# Mutating an antibody Fv against a Granulicella transcriptional regulator

The target is an AraC family transcriptional regulator from Granulicella, possibly a single domain of it: MRFKDLLGQTPLEYVTEWRMQKAMQLLEQRDKKLADVARSVGYESDAAFSKAFKRVVGASPREYLKRGVGDCDQSL

The starting Fv, with its heavy (HC) and light (LC) chains each numbered sequentially, is: VH: QVQLVQSGAEVAKPGTSVKLSCKASGYLGLLARFQWVKQRPGQGLEWIGTILLNSGFTGYAQKFQGKATLTADKSSKTVYMHLSSLASEDSAVYYCARAKLTDYGETEYWGQGTSVTVSS VL: DIVMTQSHLSMSTSLGDPVSITCKASQDVDDDVAWYQQKPGQSPRRLIYSASTRDIGVPDRFTGSGAGTDFTFTISSVQAEDLAVYYCQQTHSLPKTFGGGTKLEIK

Predicted starting complex, target first:
Amino acid sequence: MRFKDLLGQTPLEYVTEWRMQKAMQLLEQRDKKLADVARSVGYESDAAFSKAFKRVVGASPREYLKRGVGDCDQSL
Amino acid sequence: QVQLVQSGAEVAKPGTSVKLSCKASGYLGLLARFQWVKQRPGQGLEWIGTILLNSGFTGYAQKFQGKATLTADKSSKTVYMHLSSLASEDSAVYYCARAKLTDYGETEYWGQGTSVTVSS
Amino acid sequence: DIVMTQSHLSMSTSLGDPVSITCKASQDVDDDVAWYQQKPGQSPRRLIYSASTRDIGVPDRFTGSGAGTDFTFTISSVQAEDLAVYYCQQTHSLPKTFGGGTKLEIK
Repeated sequence: MRFKDLLGQTPLEYVTEWRMQKAMQLLEQRDKKLADVARSVGYESDAAFSKAFKRVVGASPREYLKRGVGDCDQSL
Repeated sequence: QVQLVQSGAEVAKPGTSVKLSCKASGYLGLLARFQWVKQRPGQGLEWIGTILLNSGFTGYAQKFQGKATLTADKSSKTVYMHLSSLASEDSAVYYCARAKLTDYGETEYWGQGTSVTVSS
Repeated sequence: DIVMTQSHLSMSTSLGDPVSITCKASQDVDDDVAWYQQKPGQSPRRLIYSASTRDIGVPDRFTGSGAGTDFTFTISSVQAEDLAVYYCQQTHSLPKTFGGGTKLEIK
């Protein structure tokens, strides 16, 4: 049984989600800059990272960070 | 295959609250992104907000700040929406939807909708 | 909030004819636009994302185009099952916002 048949994703799709999960963890660190996070998860372009992050996470990296700045009612 | 099953219809009095559920089946991957959409009878679609099941990240449209609260239970693969201080304008069908990334792009799965009726 | 405007509330067309539905964003949203179909009594279904990319399993008669503020959704040869309301949505920034919808009627 292929990985895709068992998990409903290809290994590449799974790795992409893993990279974005890792990116979210790194973004929550106080000292990490967006460009450093992008590079740490394998993107050389900030724009390419932000587009992939938004597609997978559903919010831009900046919008994601706003979640951690104030209370839960902060508008995005 | 991913299926989304939403909780049953609700009839509620003004000023009370309801909690709607949306249960996913199948493999959700590492990032399970859900969203909620409102549709009043005969009207268009309104985006309410989003929640990531595994991280608890939430984002809301300003119109729904204080009205809707999104939560999740990872172990049961269920996301919830709590609607507070119900009024007649809250009478609508509420949909949950989930996005999934594939090699060929994205796809979306939608629940069947939950009808909420607020009446005295 | 970014306002998405669909200029036509409804359109009527004949089987086999092309139809185009337009959507205008109140500010630049790059190509971050999706198109949804909602048939009577059904949940919405996304047909197009990123302005021009079809979701998996969407027939190729459905196409999208545009970038920036002006977007077009086209059905190249209308089928009977295409009776629905069609919504655009921007996904550029939160909150994600829908257009008001365009009802397609088949003569």

Nothing here is measured; all structures and outcomes come from a structure prediction model.

Round 1. With HC Leu31→Ser, HC Ser55→Glu, HC Asp103→Tyr and LC Asp31→Trp, the Fv is predicted to bind more weakly than the starting design, which stays the reference. In CDR-H1, serine gives up leucine's packing against Met20 and Met24 (residues without a chain label are the target's). In CDR-H3, tyrosine loses the hydrogen bond to Thr10, while LC Trp31 finds no steady partner. These losses probably outweigh a new hydrogen bond from HC Glu55 to Gln21.

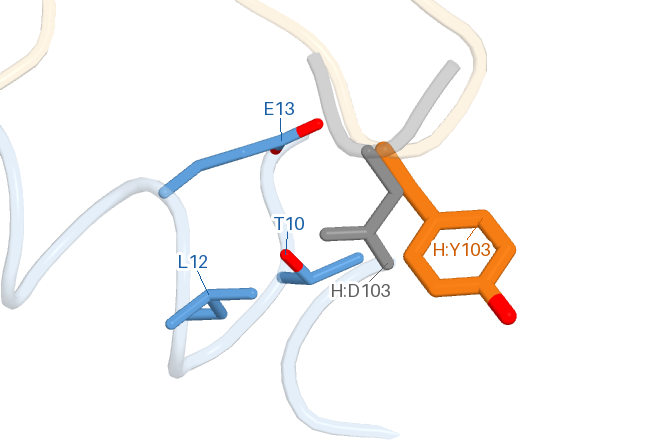
HC Asp103→Tyr near Thr10, Leu12 and Glu13, with the old side chain gray, the new one orange and target residues blue. The close-ups each come from a single predicted structure, whose polar contacts are dashed; the text counts only contacts that most of the models share.

Round 2. HC Arg33→Ala, HC Lys100→Asp and LC Ser93→Val are together expected to reduce affinity. The CDR-H1 arginine donates a hydrogen bond to the Arg55 backbone and lies against Val57 and Gly58; alanine only grazes the surface, and nothing replaces that bond. HC Asp100 also brings a negative charge near Glu13. LC position 93 remains peripheral.

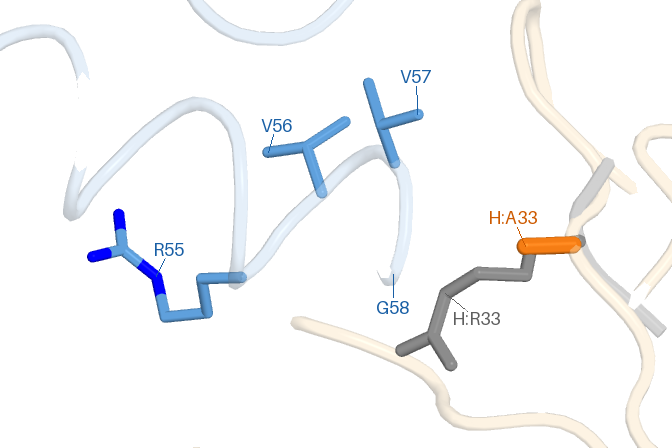
HC Arg33→Ala beside Arg55, Val56, Val57 and Gly58.

Round 3. The modelled interface deteriorates on combining HC Phe57→Met, HC Glu106→Asp and LC Leu94→Gln. Methionine in CDR-H2 still reaches Tyr64 and Arg67, but both it and the CDR-L3 glutamine lose contact with Ala59. HC Asp106 gains a salt bridge to Arg55, and LC Gln94 adds hydrogen bonds to Arg67 and the Gly58 backbone. Such polar gains may not repay the lost nonpolar cover.

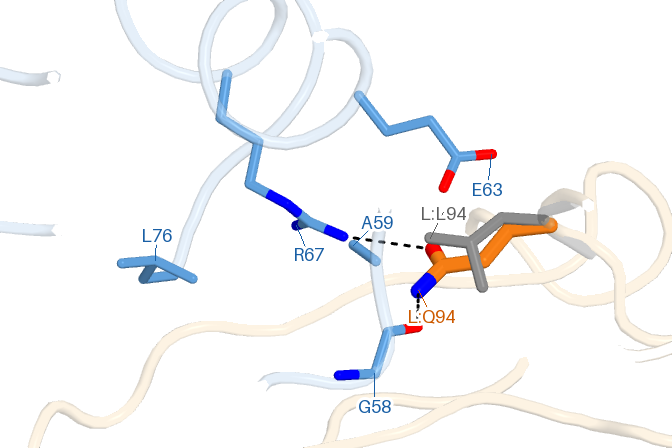
LC Leu94→Gln among Gly58, Ala59, Glu63 and Arg67.

Round 4. HC Leu30→Gln, HC Asp103→Gln, LC Ser93→Tyr and LC Leu94→Asn make the modelled interaction weaker. HC Gln30 keeps leucine's contacts with Tyr14, Glu17 and Trp18 and adds a hydrogen bond, but places an amide against aromatic rings. HC Gln103 loses its hydrogen bonds to Thr10 and Glu13, another plausible cost. LC Asn94 trades Ala59 for polar contacts, and LC Tyr93 hardly engages.

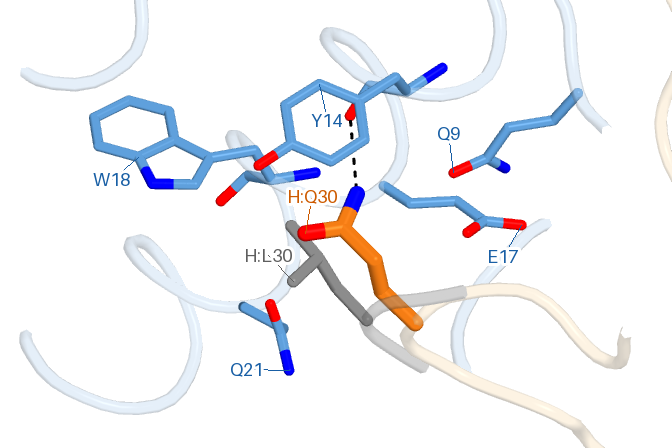
HC Leu30→Gln near Tyr14, Glu17, Trp18 and Gln21.

Round 5. A variant carrying HC Leu31→Asp, HC Leu52→Tyr and HC Phe57→Leu is predicted to bind far more weakly. The model cannot place it reliably, so its contacts are unknown. In the reference, the leucines share Met24 and the phenylalanine meets Tyr64. Putting a charge and a bulkier ring by the methionine while removing the other ring may disrupt the whole nonpolar patch.

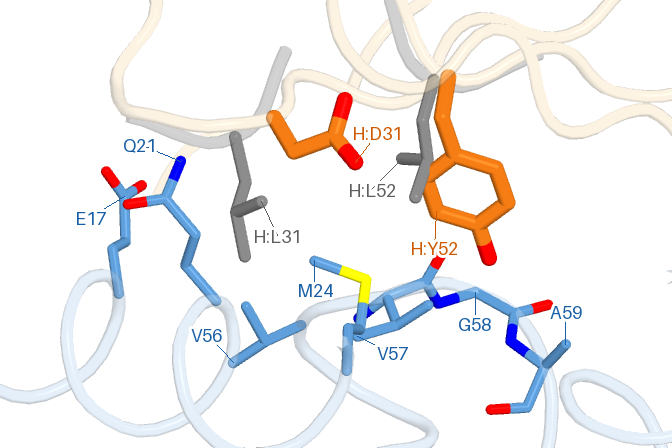
HC Leu31→Asp and HC Leu52→Tyr laid onto the earlier design's pose, near Glu17, Gln21, Met24 and Val57.

Round 6. With HC Leu31→Ile, HC Phe57→Trp and HC Leu101→Ile, the modelled interface improves. Tryptophan preserves the contacts with Ala59, Tyr64 and Arg67 and adds a hydrogen bond to the Tyr64 backbone, which phenylalanine cannot donate. HC Ile31 shifts from the methionines towards Gln21 and Val56, and HC Ile101 moves from Thr16 to Arg55 and Val56. The added bond and the packing around Val56 could both contribute. All three mutations enter the new reference.

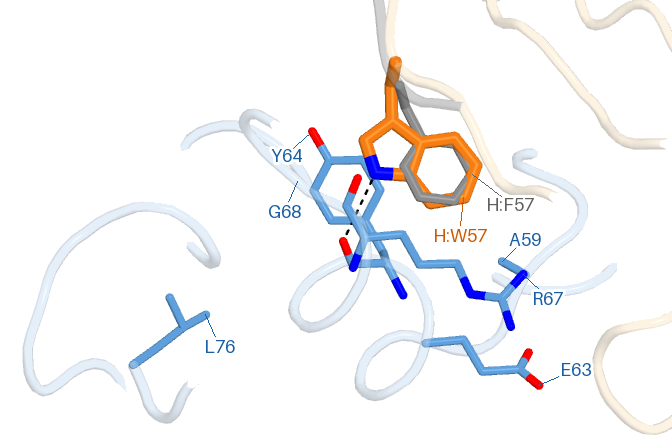
HC Phe57→Trp beside Ala59, Glu63, Tyr64 and Arg67.

Round 7. Introducing HC Gly29→Ala, HC Tyr104→Gln and HC Glu106→Arg is expected to reduce affinity. The CDR-H3 glutamate forms a salt bridge with Arg55 in the reference, whereas arginine sets like charges side by side. This is the likeliest cause, since positions 29 and 104 make only marginal contact, although neighbouring CDR-H3 residues also lose their hold on Gly8, Leu12 and Glu13.

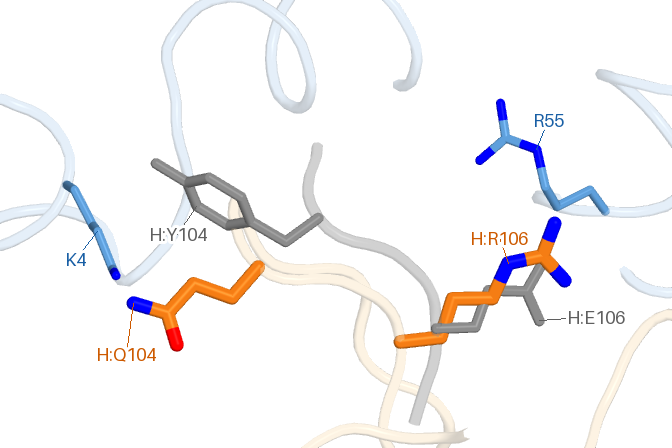
HC Glu106→Arg and HC Tyr104→Gln, with Lys4 and Arg55.

Round 8. The modelled interaction becomes much weaker after HC Leu30→Ser, HC Trp57→Tyr, HC Thr102→Lys and LC Leu94→Asp. Serine hydrogen-bonds to Glu17 but leaves Tyr14 and Trp18 uncovered. Tyrosine retains tryptophan's packing without its bond to the Tyr64 backbone, and LC Asp94 sits close to the similarly charged Glu63. HC Lys102 merely rests against Glu13, as threonine does. Several penalties probably accumulate.

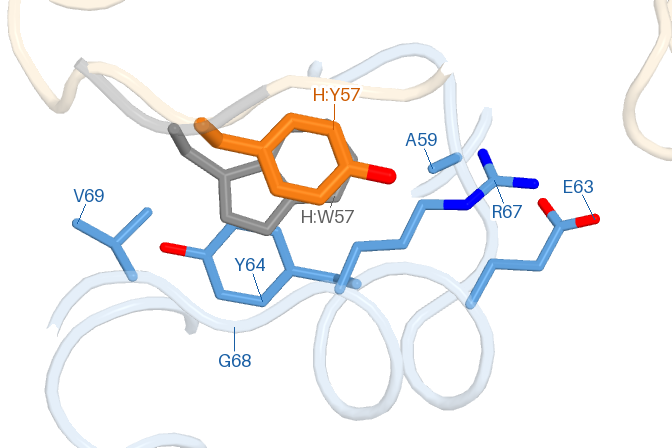
HC Trp57→Tyr near Ala59, Glu63, Tyr64 and Arg67.

Round 9. HC Leu30→Ile, HC Arg33→Pro, HC Ala99→Lys and LC His92→Asp yield an Fv predicted to bind more tightly. Isoleucine keeps the aromatic contacts and extends to Gln21. Proline forfeits arginine's hydrogen bonds, but HC Lys99 now reaches the Arg55 backbone from CDR-H3, a possible compensation that round 2 lacks. In CDR-L3, aspartate retains the backbone bond to Lys54 and adds a salt bridge with it. All four are carried forward as the reference.

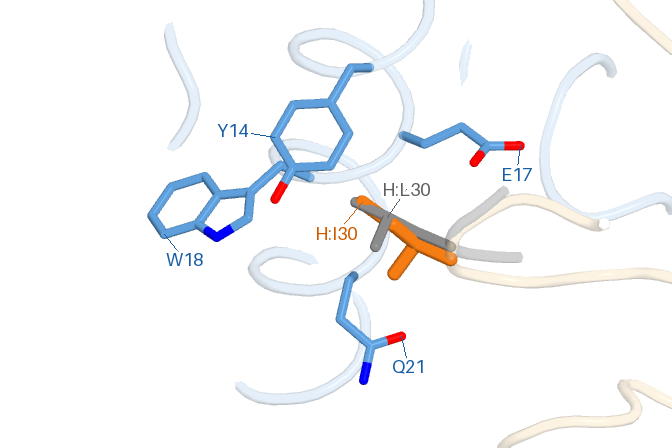
HC Leu30→Ile among Tyr14, Glu17, Trp18 and Gln21.

Round 10. Under HC Tyr27→Asn, LC Asp31→Ala and LC Leu94→Glu, the modelled interface deteriorates. Asparagine exchanges tyrosine's hydrogen bond to Gln9 for one to the Leu7 backbone. Alanine removes a CDR-L1 salt bridge to Lys51, and the neighbouring LC Asp32 loses its bridge to that lysine too. With LC Glu94 also facing Glu63, poorer charge matching is a likely explanation.

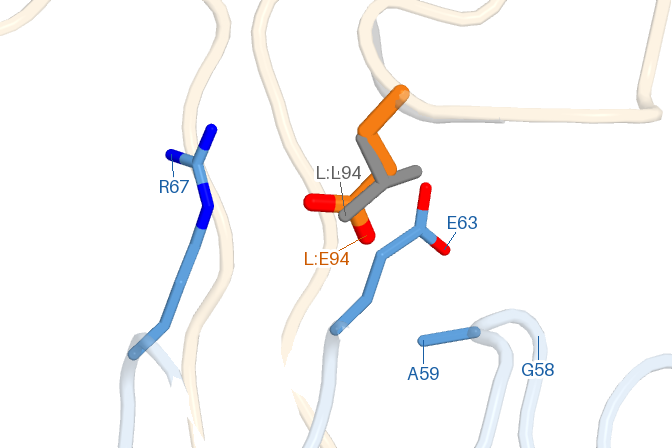
LC Leu94→Glu beside Gly58, Ala59, Glu63 and Arg67.

Round 11. HC Leu52→Val, HC Glu106→Phe and LC Ser93→Ile lead to weaker predicted binding. The shorter valine scarcely reaches Val57, and phenylalanine touches Arg55 but cannot form a salt bridge. HC Lys99 and HC Ile101 also lose contact with Arg55, suggesting that CDR-H3 loosens at this site. LC Ile93 adds nothing evident.

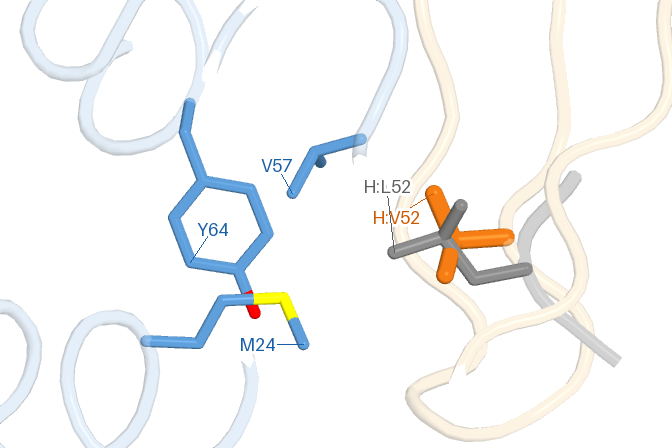
HC Leu52→Val near Met24, Val57 and Tyr64.

Round 12. With HC Tyr27→His, HC Thr102→Arg and LC Leu94→Asn, predicted affinity is about unchanged, and the reference is kept. Histidine reproduces tyrosine's contacts with Gly8 and Gln9, including the hydrogen bond. Arginine gains a salt bridge to Glu13, while asparagine gives up Ala59 for a further hydrogen bond to Glu63. Each may be neutral, or gains and losses may cancel.

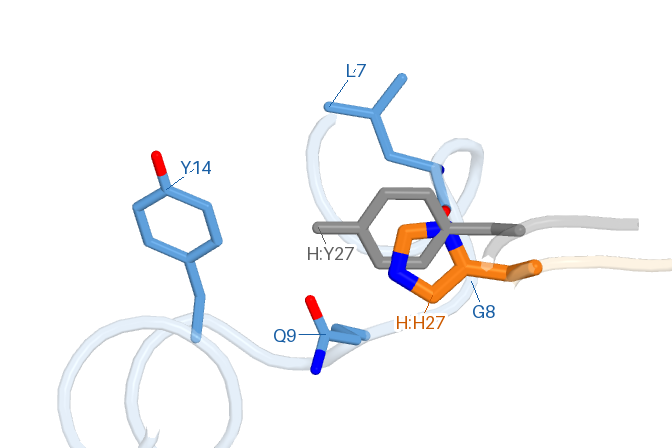
HC Tyr27→His beside Leu7, Gly8, Gln9 and Tyr14.

Round 13. The combination of HC Glu106→Arg, LC Tyr49→Arg and LC Leu94→Glu weakens the modelled interaction. Neither HC Arg106 nor the framework LC Arg49 settles against the target, consistent with repulsion from Arg55, which both original residues touch. The salt bridge there disappears, as does the bond from HC Asp103 to Thr10. LC Glu94 again lies near Glu63.

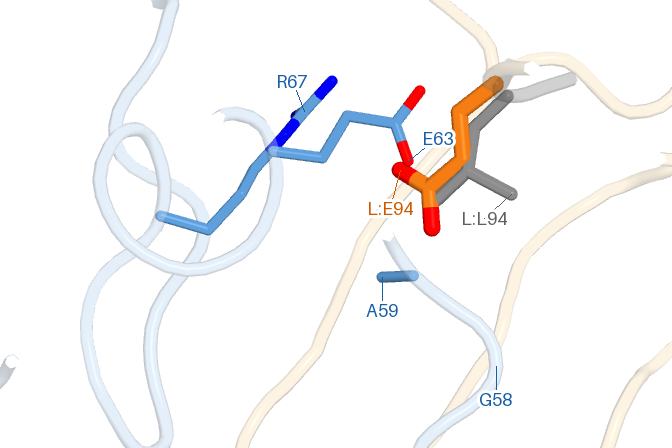
LC Leu94→Glu with Gly58, Ala59, Glu63 and Arg67.

Round 14. HC Gly29→Ser, HC Lys99→Phe and HC Asp103→Ser are expected to lower affinity. Phenylalanine lies along Arg55, Val56 and Gly58 but cannot donate lysine's hydrogen bond, and HC Ser103 lets go of Thr10 and Leu12. A new bond from HC Ser29 to Glu17 apparently does not offset the loss of these CDR-H3 anchors.

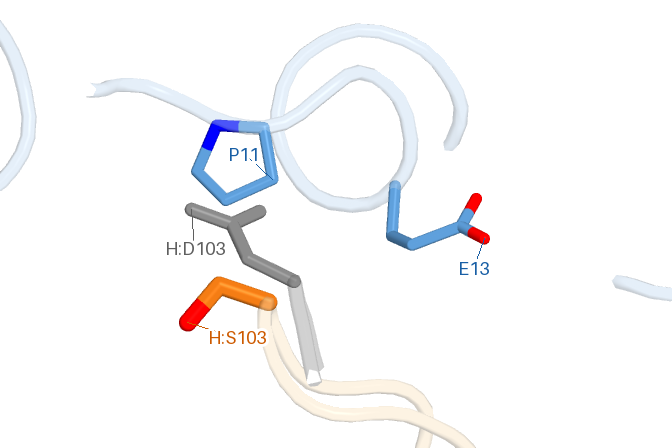
HC Asp103→Ser near Pro11 and Glu13, with the old binder laid onto the new pose.

Round 15. After HC Ile31→Val, HC Thr102→Val and LC Leu94→Val, the Fv is predicted to bind more weakly. HC Val31 loses Met20, though it gains Val56 and Val57, and LC Val94 no longer reaches Ala59. HC Val102 stays marginal, while HC Asp103 leaves Leu12 and approaches the like charge of Glu13. Shorter side chains may fit less snugly, but the contacts give no clear cause.

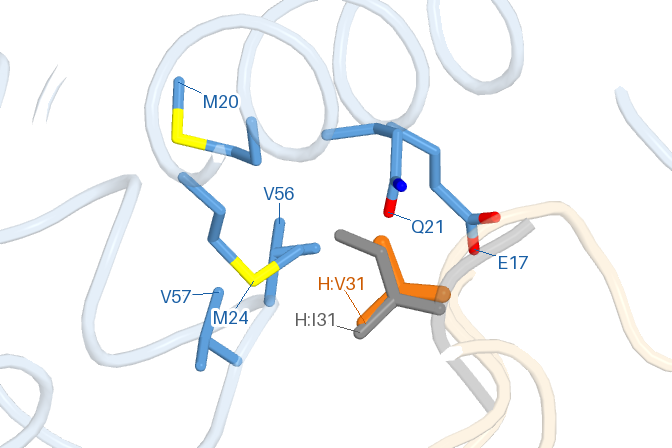
HC Ile31→Val among Met20, Met24, Val56 and Val57.

Round 16. HC Ile31→Met, HC Trp57→Phe and LC Leu94→Phe give a weaker modelled interaction. Methionine touches more of the target, adding Glu17, Gln21, Val56 and Val57, and LC Phe94 preserves leucine's contacts. HC Phe57 gains Arg67 but loses the hydrogen bond to the Tyr64 backbone. That loss, or the cost of ordering a flexible methionine, may outweigh the broader contact.

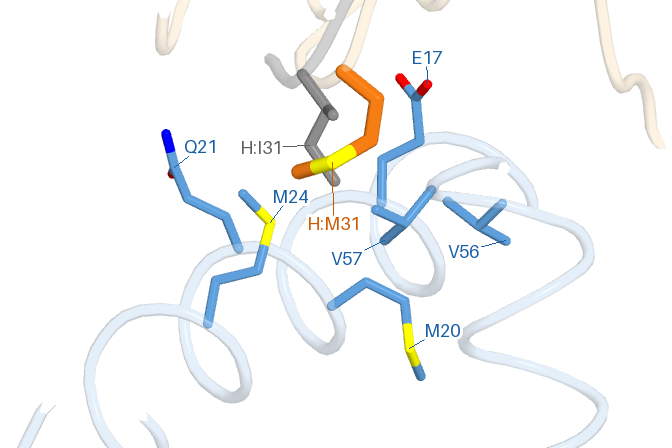
HC Ile31→Met among Glu17, Met20, Gln21, Met24, Val56 and Val57.

The best design overall is the round 9 reference, which also carries the round 6 mutations. It is predicted to bind far more tightly than the start, with moderate confidence in the modelled interface. Its sequence is: VH: QVQLVQSGAEVAKPGTSVKLSCKASGYLGIIAPFQWVKQRPGQGLEWIGTILLNSGWTGYAQKFQGKATLTADKSSKTVYMHLSSLASEDSAVYYCARKKITDYGETEYWGQGTSVTVSS VL: DIVMTQSHLSMSTSLGDPVSITCKASQDVDDDVAWYQQKPGQSPRRLIYSASTRDIGVPDRFTGSGAGTDFTFTISSVQAEDLAVYYCQQTDSLPKTFGGGTKLEIK

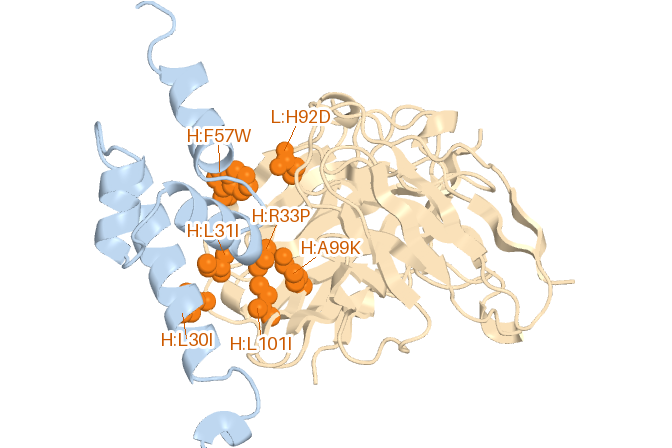
The final complex, with the target pale blue, the binder pale orange and side chains that differ from the start as orange spheres.

Because mutations always arrive in groups, preferences at single positions are inferences. The predictions favor a nonpolar core: isoleucine at HC 30 against Tyr14 and Trp18, isoleucine at HC 31 against Met20 and Met24, and leucine at HC 52 and isoleucine at HC 101 by Val57 and Val56. At HC 57 they favor tryptophan, which both covers Tyr64 and bonds to its backbone.

Around this core, they favor acidic residues at LC 31, 32 and 92 and HC 106, facing Lys51, Lys54 and Arg55. They also favor a donor to the Arg55 backbone, such as HC Lys99, aspartate at HC 103 for Thr10, and a ring able to hydrogen-bond to Gln9 at HC 27. LC 94 suits leucine and may tolerate asparagine. The changes to avoid, on these predictions, are polar or smaller residues in the core, positive charge beside Arg55 at HC 106, and negative charge beside Glu63.